The target is a bacterial flavin reductase like domain-containing protein.

Target sequence: MDGEIQAARREVSQPQQMPQLPGSPKELEGVEQALLALSYGVHVIGSRSSDGTLNAMLADWVMQVSFKPRLIAVAIENDARTLRFIRETNAFTVNLLHEKDGPEIARKVVMPSEGSKVRGRSEEAAAKVIDKLAEIPYGLHKSGCPVLDKGLGWIACQAEQFFPAGDHTIVVGRCVEGERLRPGEMLIERDLGWEYGG

Starting nanobody, numbered sequentially along the chain: QVQLVESGGGLVQAGGSLRLSCTASGRITYRHNMAWFRQAPGKEREFLATVILGSGTAYYMDSVKGRFTISRDKGKNTVYLQMDSLKPEDTAVYYCTAQSIYNQGTQYWGQGTQVTVSS

Co-folded model of the target and the binder:
């Protein structure tokens, strides 16, 4: 039985010449063009380091992957601050952006920064935050992770598994608490127009 | 894994123009932004402008809006900063950066290029 499966190797034809560097019409290959057609919602992942530093990260590669238990998967770049924070605390939030106020939130989260500038919000808050989050109203979930005040809704998650996936890691989290904050539609990438919207 | 090389800096008289270039090598895609920062002597580094490589959408800080224009060369990993109506206060080292816009990883920095605006 196992030998029949093991014998099935794909034969690869002679290697094709590589496409040109990105930026010319010929540099987009059929696979890349097909991948651009995928639709994604727009989310903000909230996280907290072991020393209490908060972060927010814009994320599009988020999906539910189980009903029983309820699990969500998030693909995060391997060197991302958010991935490091999640590994330290095993907690994160998924904040679903709303179609109406989500574009402004997304812009604030994605704006380039030094990333090394950490600010406290107030003496009572005592939390250290990365520049991006300091400009976005939020509260804290009991896990210590930020939950945005505005949005379509949020889900608090406990990270359970980490799967290498090339230059990303898939974090699988158990959905432990959540809220749909208001009616309306989720912000989708097409509405932002940042990645060939249209 | 990404290297950024700025060019086009130099000495210019007040009121003049310069065009900075930044070319990225390595894995830069339509899912990245590229941006310009500057740092004047004795001051904190400040963000100036960014462009989303996939769409060409640009955002500017108020301090440079109307005088500076960021653009990208579609099909290449190159961005430009056109600087017009330069003032002595624009004297600084100008840095190019790149970062993923989603699922963010490392922000890459160039070594910088000097711009000096004489009165």
């Amino acid at each position: 039985m196992d030998g029949e499966i093991q014998a099935a190797r794909r034969e690869v034809s002679q290697p094709q010449q590589m496409p040109q560097l990105p930026g010319s019409p010929k540099e987009l290959e059929g696979v890349e063009q097909a991948l651009l057609a995928l639709s994604y919602g727009v989310h903000v992942i909230g996280s907290r380091s072991s020393d209490g530093t908060l972060n927010a990260m814009l994320a599009d590669w988020v999906m539910q992957v189980s009903f029983k238990p309820r699990l969500i998967a998030v693909a995060i770049e391997n060197d991302a601050r958010t991935l490091r924070f999640i590994r330290e605390t095993n907690a994160f939030t998924v904040n679903l952006l709303h179609e109406k106020d989500g574009p402004e939130i997304a812009r604030k989260v994605v704006m380039p920064s030094e990333g090394s500038k950490v600010r406290g919000r107030s003496e009572e808050a005592a939390a250290k935050v990365i520049d991006k989050l300091a400009e976005i109203p939020y509260g804290l979930h009991k896990s210590g992770c930020p939950v945005l005040d505005k949005g379509l809704g949020w889900i608090a998650c406990q990270a359970e598994q980490f799967f290498p996936a090339g230059d990303h890691t898939i974090v699988v989290g158990r959905c432990v608490e959540g809220e749909r904050l208001r009616p309306g539609e989720m912000l989708i990438e097409r509405d932002l127009g940042w990645e060939y919207g249209g | 894994q990404v290297q950024l090389v700025e060019s086009g800096g130099g000495l210019v008289q007040a009121g003049g123009s310069l065009r900075l270039s930044c070319t990225a090598s390595g894995r830069i895609t339509y899912r990245h932004n590229m941006a310009w920062f500057r740092q004047a002597p004795g001051k904190e580094r400040e963000f100036l402008a960014t462009v989303i490589l996939g769409s060409g959408t640009a955002y500017y800080m108020d301090s440079v809006k109307g005088r500076f224009t960021i653009s990208r060369d579609k099909g290449k990993n190159t961005v430009y900063l056109q600087m017009d109506s330069l003032k002595p206060e624009d004297t600084a080292v100008y840095y190019c950066t790149a970062q993923s816009i989603y699922n963010q990883g490392t922000q890459y920095w160039g070594q910088g290029t000097q711009v000096t605006v004489s009165s």

All structures and effects below come from computational prediction, with nothing measured in a laboratory.

## Candidate 1

Q: What happens on mutating the binder's glutamine 104 to serine, in CDR3?

A: The mutation is predicted to be beneficial, and this candidate becomes the reference. Gln104 hydrogen-bonds to target Lys132, whereas Ser104 rests against target Glu77 and hydrogen-bonds to it. Binder Asn103 also gains a hydrogen bond to the backbone of target Asp60, so the shorter side chain may help the loop settle.

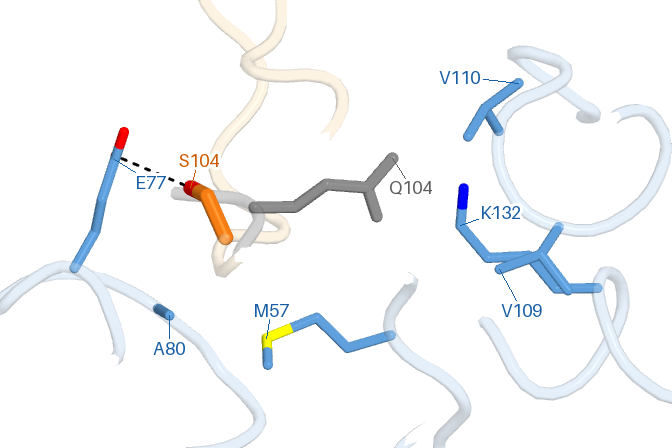
Glutamine 104 (gray) to serine (orange), with target residues including Glu77 and Lys132 in blue. Here and below, any dashes link polar atoms that lie close in one sampled model; a bond that most other predictions lack is treated as absent in the text.

## Candidate 2

Q: How does the binder fare with tyrosine 30 to aspartate (CDR1), tyrosine 59 to serine (CDR2) and asparagine 103 to valine (CDR3)?

A: Predicted affinity is far lower. No reliable pose emerges, so only the old contacts offer clues. Tyr30 lies against target Leu36, Tyr59 engages target Arg107, Met111 and Trp194, and Asn103 hydrogen-bonds to target Leu58, Asp60 and Glu77. Disturbing any of these could contribute.

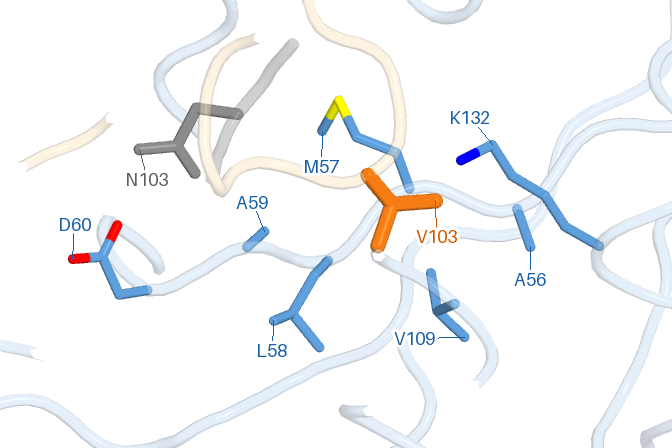
Asparagine 103 to valine, laid onto the reference pose near target Leu58, Ala59 and Asp60.

## Candidate 3

Q: What does asparagine 103 to aspartate do alone?

A: It is strongly disfavored by the calculation. The pose shifts, and the hydrogen bonds to target Leu58, Asp60 and Glu77 give way to contacts with target Ala80 and Arg81. Aspartate lacks the amide's hydrogen bond donor, and its negative charge lies near target Glu77 and Asp79, which probably repel it.

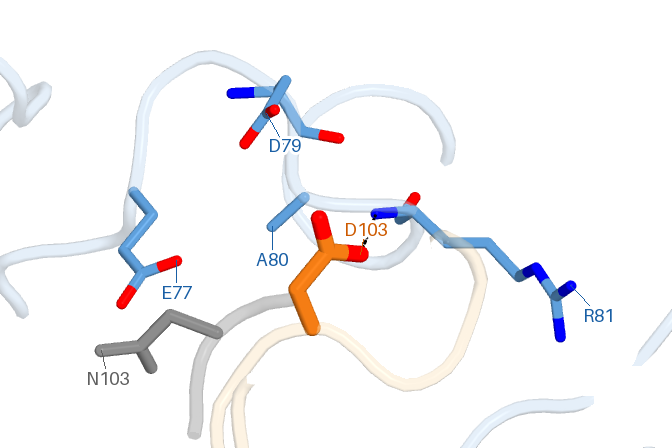
Asparagine 103 to aspartate, with the old binder laid onto the new pose near target Glu77, Asp79, Ala80 and Arg81.

## Candidate 4

Q: What about asparagine 103 to lysine?

A: The predicted effect is strongly negative, and the binder cannot be placed with confidence. A positive charge is not enough, despite the acidic surroundings. The site appears to need asparagine's compact, neutral amide, which fits against target Ala59 and Trp61 while bonding to target Asp60.

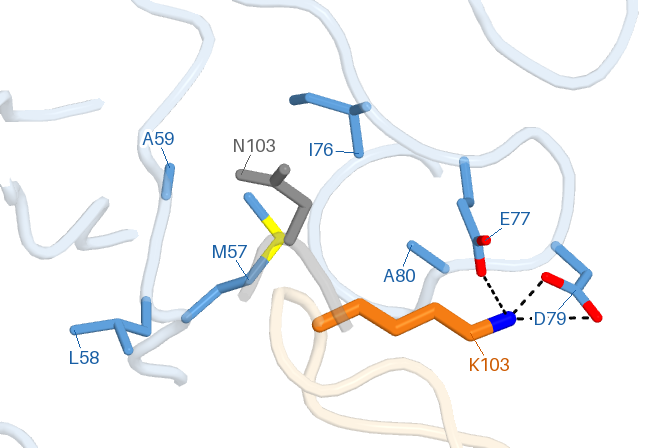
Asparagine 103 to lysine, with target Leu58, Ala59, Glu77 and Asp79.

## Candidate 5

Q: What follows from tyrosine 30 to serine together with serine 104 to glutamine?

A: The pair is predicted to be deleterious. Ser30 leaves target Leu36 and only grazes target Glu195 to Gly197, while Gln104 trades target Glu77 for Lys132. The binder shifts, breaking the backbone bond between its Asn103 and target Leu58. Candidate 1 suggests that restoring glutamine explains some of the loss.

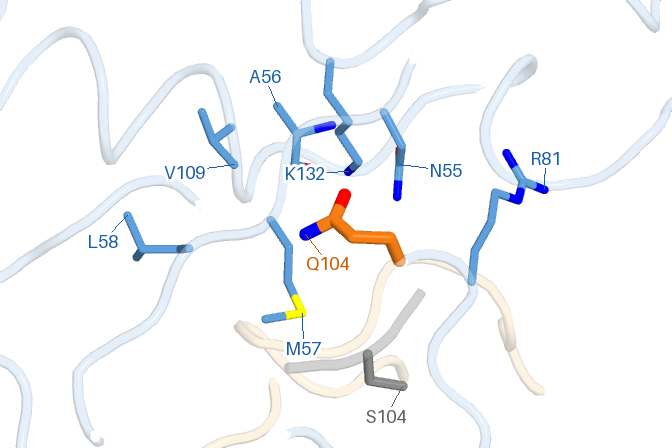
Serine 104 to glutamine, with the old binder laid onto the new pose near target Met57, Leu58 and Lys132.

## Candidate 6

Q: What if tyrosine 30 to arginine accompanies isoleucine 52 to valine and glycine 54 to serine, both in CDR2?

A: Predicted affinity is lower. Arg30 only brushes target Leu36, where the tyrosine ring sits in the reference. Val52 keeps contact with target Trp194, but Ser54 finds no lasting partner. Binder Tyr59 also loses its hydrogen bond to that tryptophan. No single mutation can be blamed.

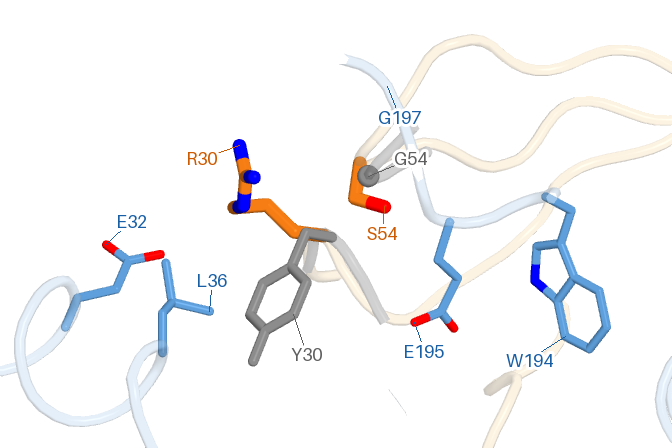
Tyrosine 30 to arginine and glycine 54 to serine, with target Leu36, Trp194 and Glu195.

## Candidate 7

Q: How do serine 55 to isoleucine, in CDR2, and serine 104 to threonine fare?

A: The calculation strongly disfavors them. Ile55 still touches target Trp194 but loses the backbone hydrogen bond to it, and Thr104 no longer bonds to target Glu77. The pose moves too. Both serines may occupy spaces too tight for branched side chains, though their effects cannot be separated.

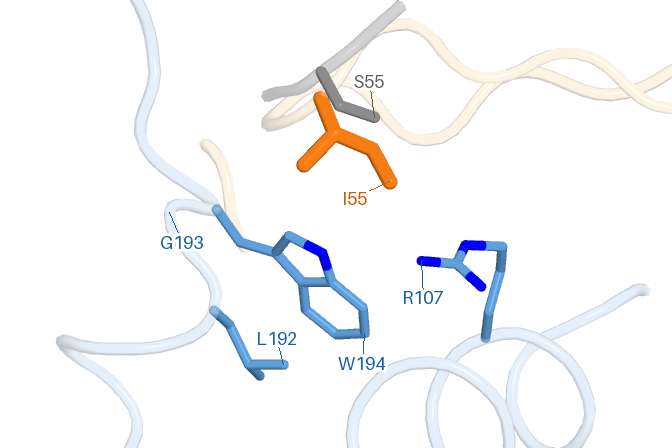
Serine 55 to isoleucine, with the old binder laid onto the new pose near target Gly193 and Trp194.

## Candidate 8

Q: What is the effect of asparagine 33 to tyrosine, in CDR1?

A: It is predicted to be neutral, and the reference stays. The ring leans on target Val110, replacing a hydrogen bond to that residue's backbone. As the binder shifts, it loses some packing on target Pro112 and Glu114 but gains contacts with target Lys117 and Asp79, perhaps an even trade.

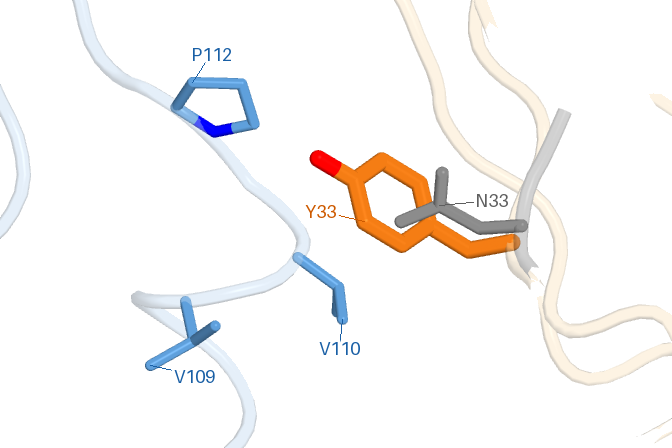
Asparagine 33 to tyrosine, with target Val109, Val110 and Pro112.

## Candidate 9

Q: What comes of asparagine 33 to aspartate, plus serine 104 to aspartate and threonine 106 to glutamate in CDR3?

A: The predicted effect is negative. Asp104 finds new hydrogen bonds to target Asn55, Arg81 and Thr82, but positions 33 and 106 lose theirs to target Val110 and Asp79, respectively. Binder Asn103 also loses its backbone bond to target Leu58. Extra negative charge near an acidic patch may displace the loop.

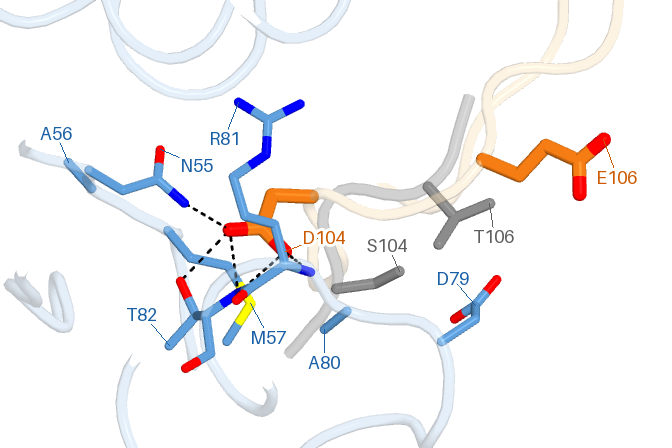
Serine 104 to aspartate and threonine 106 to glutamate, with target Asn55, Asp79, Arg81 and Thr82.

## Candidate 10

Q: What happens with isoleucine 52 to phenylalanine, plus serine 100 to arginine and tyrosine 102 to phenylalanine in CDR3?

A: Predicted affinity is higher, and all three mutations enter the reference. Phe52 keeps target Trp194 and also reaches target Val110 and Met111, covering more hydrophobic surface. Arg100 replaces a hydrogen bond to target Glu77 with a salt bridge and bonds to target His168. Phe102 retains the tyrosine's packing on target Leu58, Ala59, Asp60 and Glu189. The credit belongs to the set.

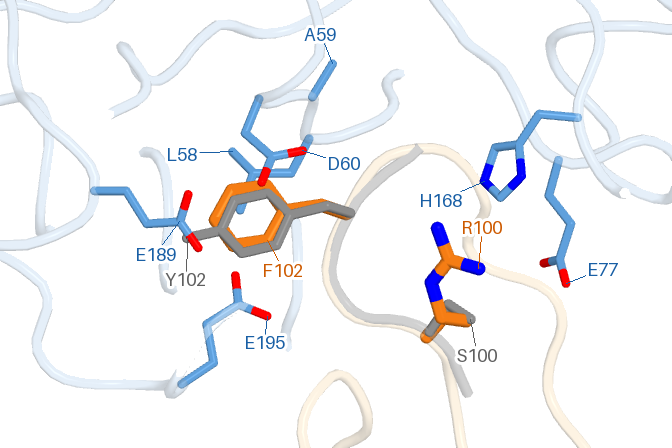
Tyrosine 102 to phenylalanine and serine 100 to arginine, with target Leu58, Glu77, His168 and Glu189.

## Candidate 11

Q: How about arginine 27 to tyrosine, in CDR1, with serine 104 to tyrosine?

A: This combination is predicted to be deleterious. Position 27 gives up a salt bridge with target Asp167 and gains no stable contact. The bulky Tyr104 engages target Met57 and Lys132 in place of Glu77. Either lost interaction could matter.

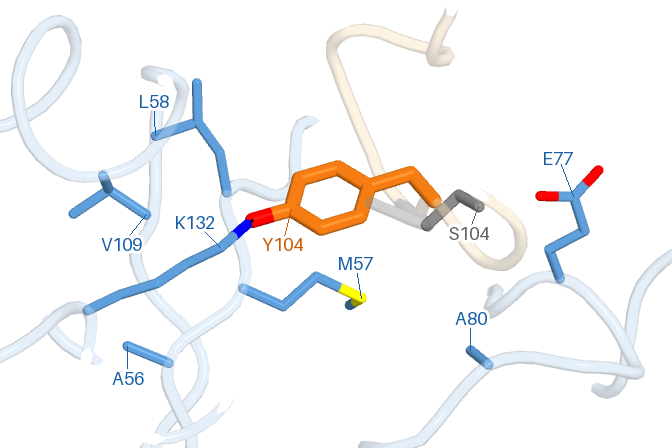
Serine 104 to tyrosine, with target Met57, Glu77 and Lys132.

## Candidate 12

Q: What do threonine 97 to leucine and isoleucine 101 to tyrosine do in CDR3?

A: They are favored by the calculation, and both join the reference. Leu97 sits against target Pro112, which threonine hardly reaches. Tyr101 keeps the isoleucine's contact with target Trp194 and adds target Val110. Fuller hydrophobic packing plausibly explains the gain, even though binder Phe52 loses touch with target Met111.

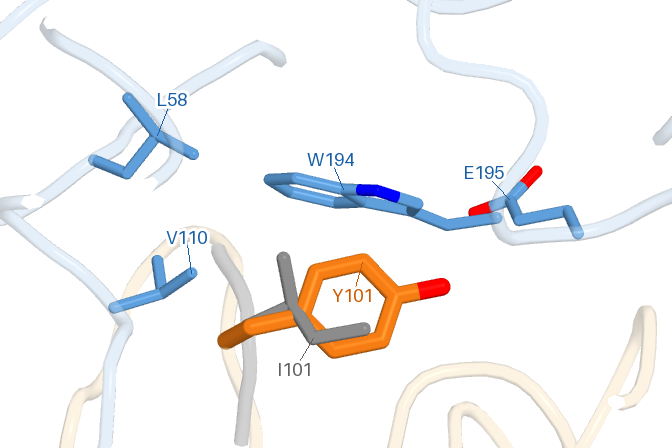
Isoleucine 101 to tyrosine, with target Leu58, Val110, Trp194 and Glu195.

## Candidate 13

Q: What results from arginine 100 to methionine?

A: Predicted affinity is about the same, so the reference keeps arginine. Met100 only skims target Glu77 and His168, with neither the salt bridge nor the hydrogen bond. Those interactions therefore seem dispensable here, perhaps because pairing polar groups barely repays the cost of removing their water.

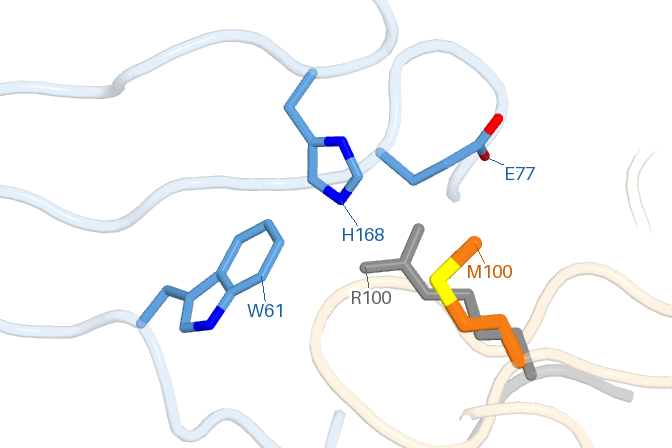
Arginine 100 to methionine, with target Trp61, Glu77 and His168.

## Candidate 14

Q: How does tyrosine 108 to histidine, in CDR3, compare?

A: The predicted effect is neutral, and the mutation is not kept. Tyr108 makes only glancing contact with target Asp79, and His108 has no consistent partner. This position probably lies too near the edge of the interface to matter much.

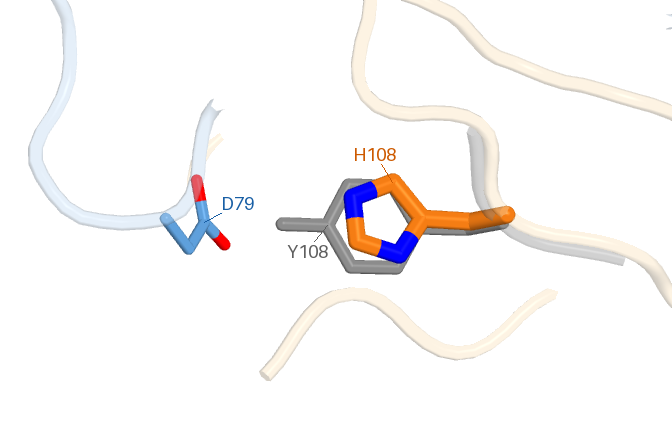
Tyrosine 108 to histidine, with target Asp79.

## Candidate 15

Q: What happens with serine 55 to threonine, arginine 100 to histidine and phenylalanine 102 to tyrosine?

A: Together they are predicted to be deleterious. Thr55 keeps the hydrogen bonds to target Gly193 and Trp194 and packs more widely. His100 swaps the salt bridge with target Glu77 for a hydrogen bond and loses target His168, while Tyr102 adds contact with target Glu195. Elsewhere, binder Arg31 and Leu53 lose packing on target Glu195 and Leu21, respectively. These mixed changes do not clearly explain the result.

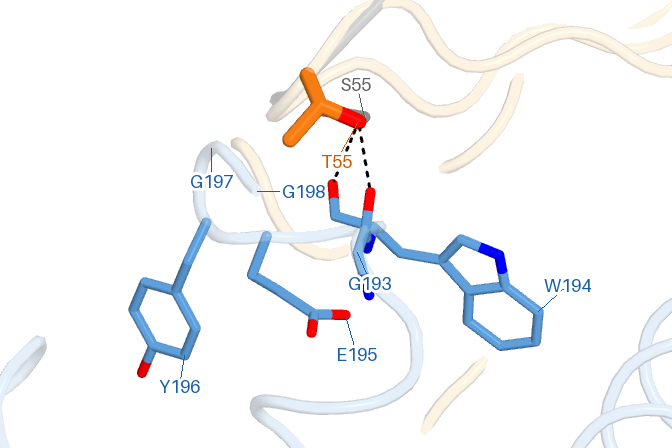
Serine 55 to threonine, with target Gly193, Trp194, Glu195 and Tyr196.

## What the predictions favor

Candidate 12 is the best design, with predicted affinity far higher than the starting nanobody's. It carries isoleucine 52 to phenylalanine, threonine 97 to leucine, serine 100 to arginine, isoleucine 101 to tyrosine, tyrosine 102 to phenylalanine and glutamine 104 to serine.

Final sequence: QVQLVESGGGLVQAGGSLRLSCTASGRITYRHNMAWFRQAPGKEREFLATVFLGSGTAYYMDSVKGRFTISRDKGKNTVYLQMDSLKPEDTAVYYCLAQRYFNSGTQYWGQGTQVTVSS

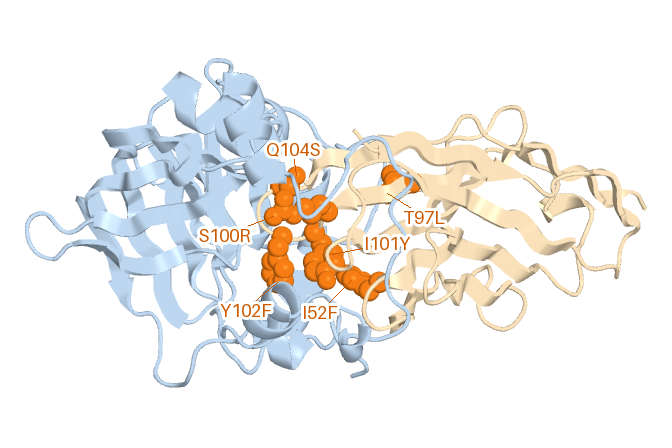
The final complex, with the target pale blue, the binder pale orange and side chains that differ from the start as orange spheres.

The predictions most clearly favor compact, neutral polar residues in CDR3: Asn103, bonded to target Leu58, Asp60 and Glu77, and Ser104 beside that glutamate. They also favor large hydrophobic or aromatic side chains, tested only in combination: Phe52 and Tyr101 on target Val110 and Trp194, Leu97 on target Pro112, and Phe102 near target Leu58. Binder Arg27, Tyr30, Ser55 and Tyr59 look worth keeping, though that evidence also comes from combined mutations. Binder position 100 accepts arginine or methionine, 33 tolerates tyrosine, and 108 tolerates histidine.

The calculations argue against replacing binder Asn103, especially with a charged residue, and against enlarging Ser104 or adding acidic side chains near target Glu77 and Asp79.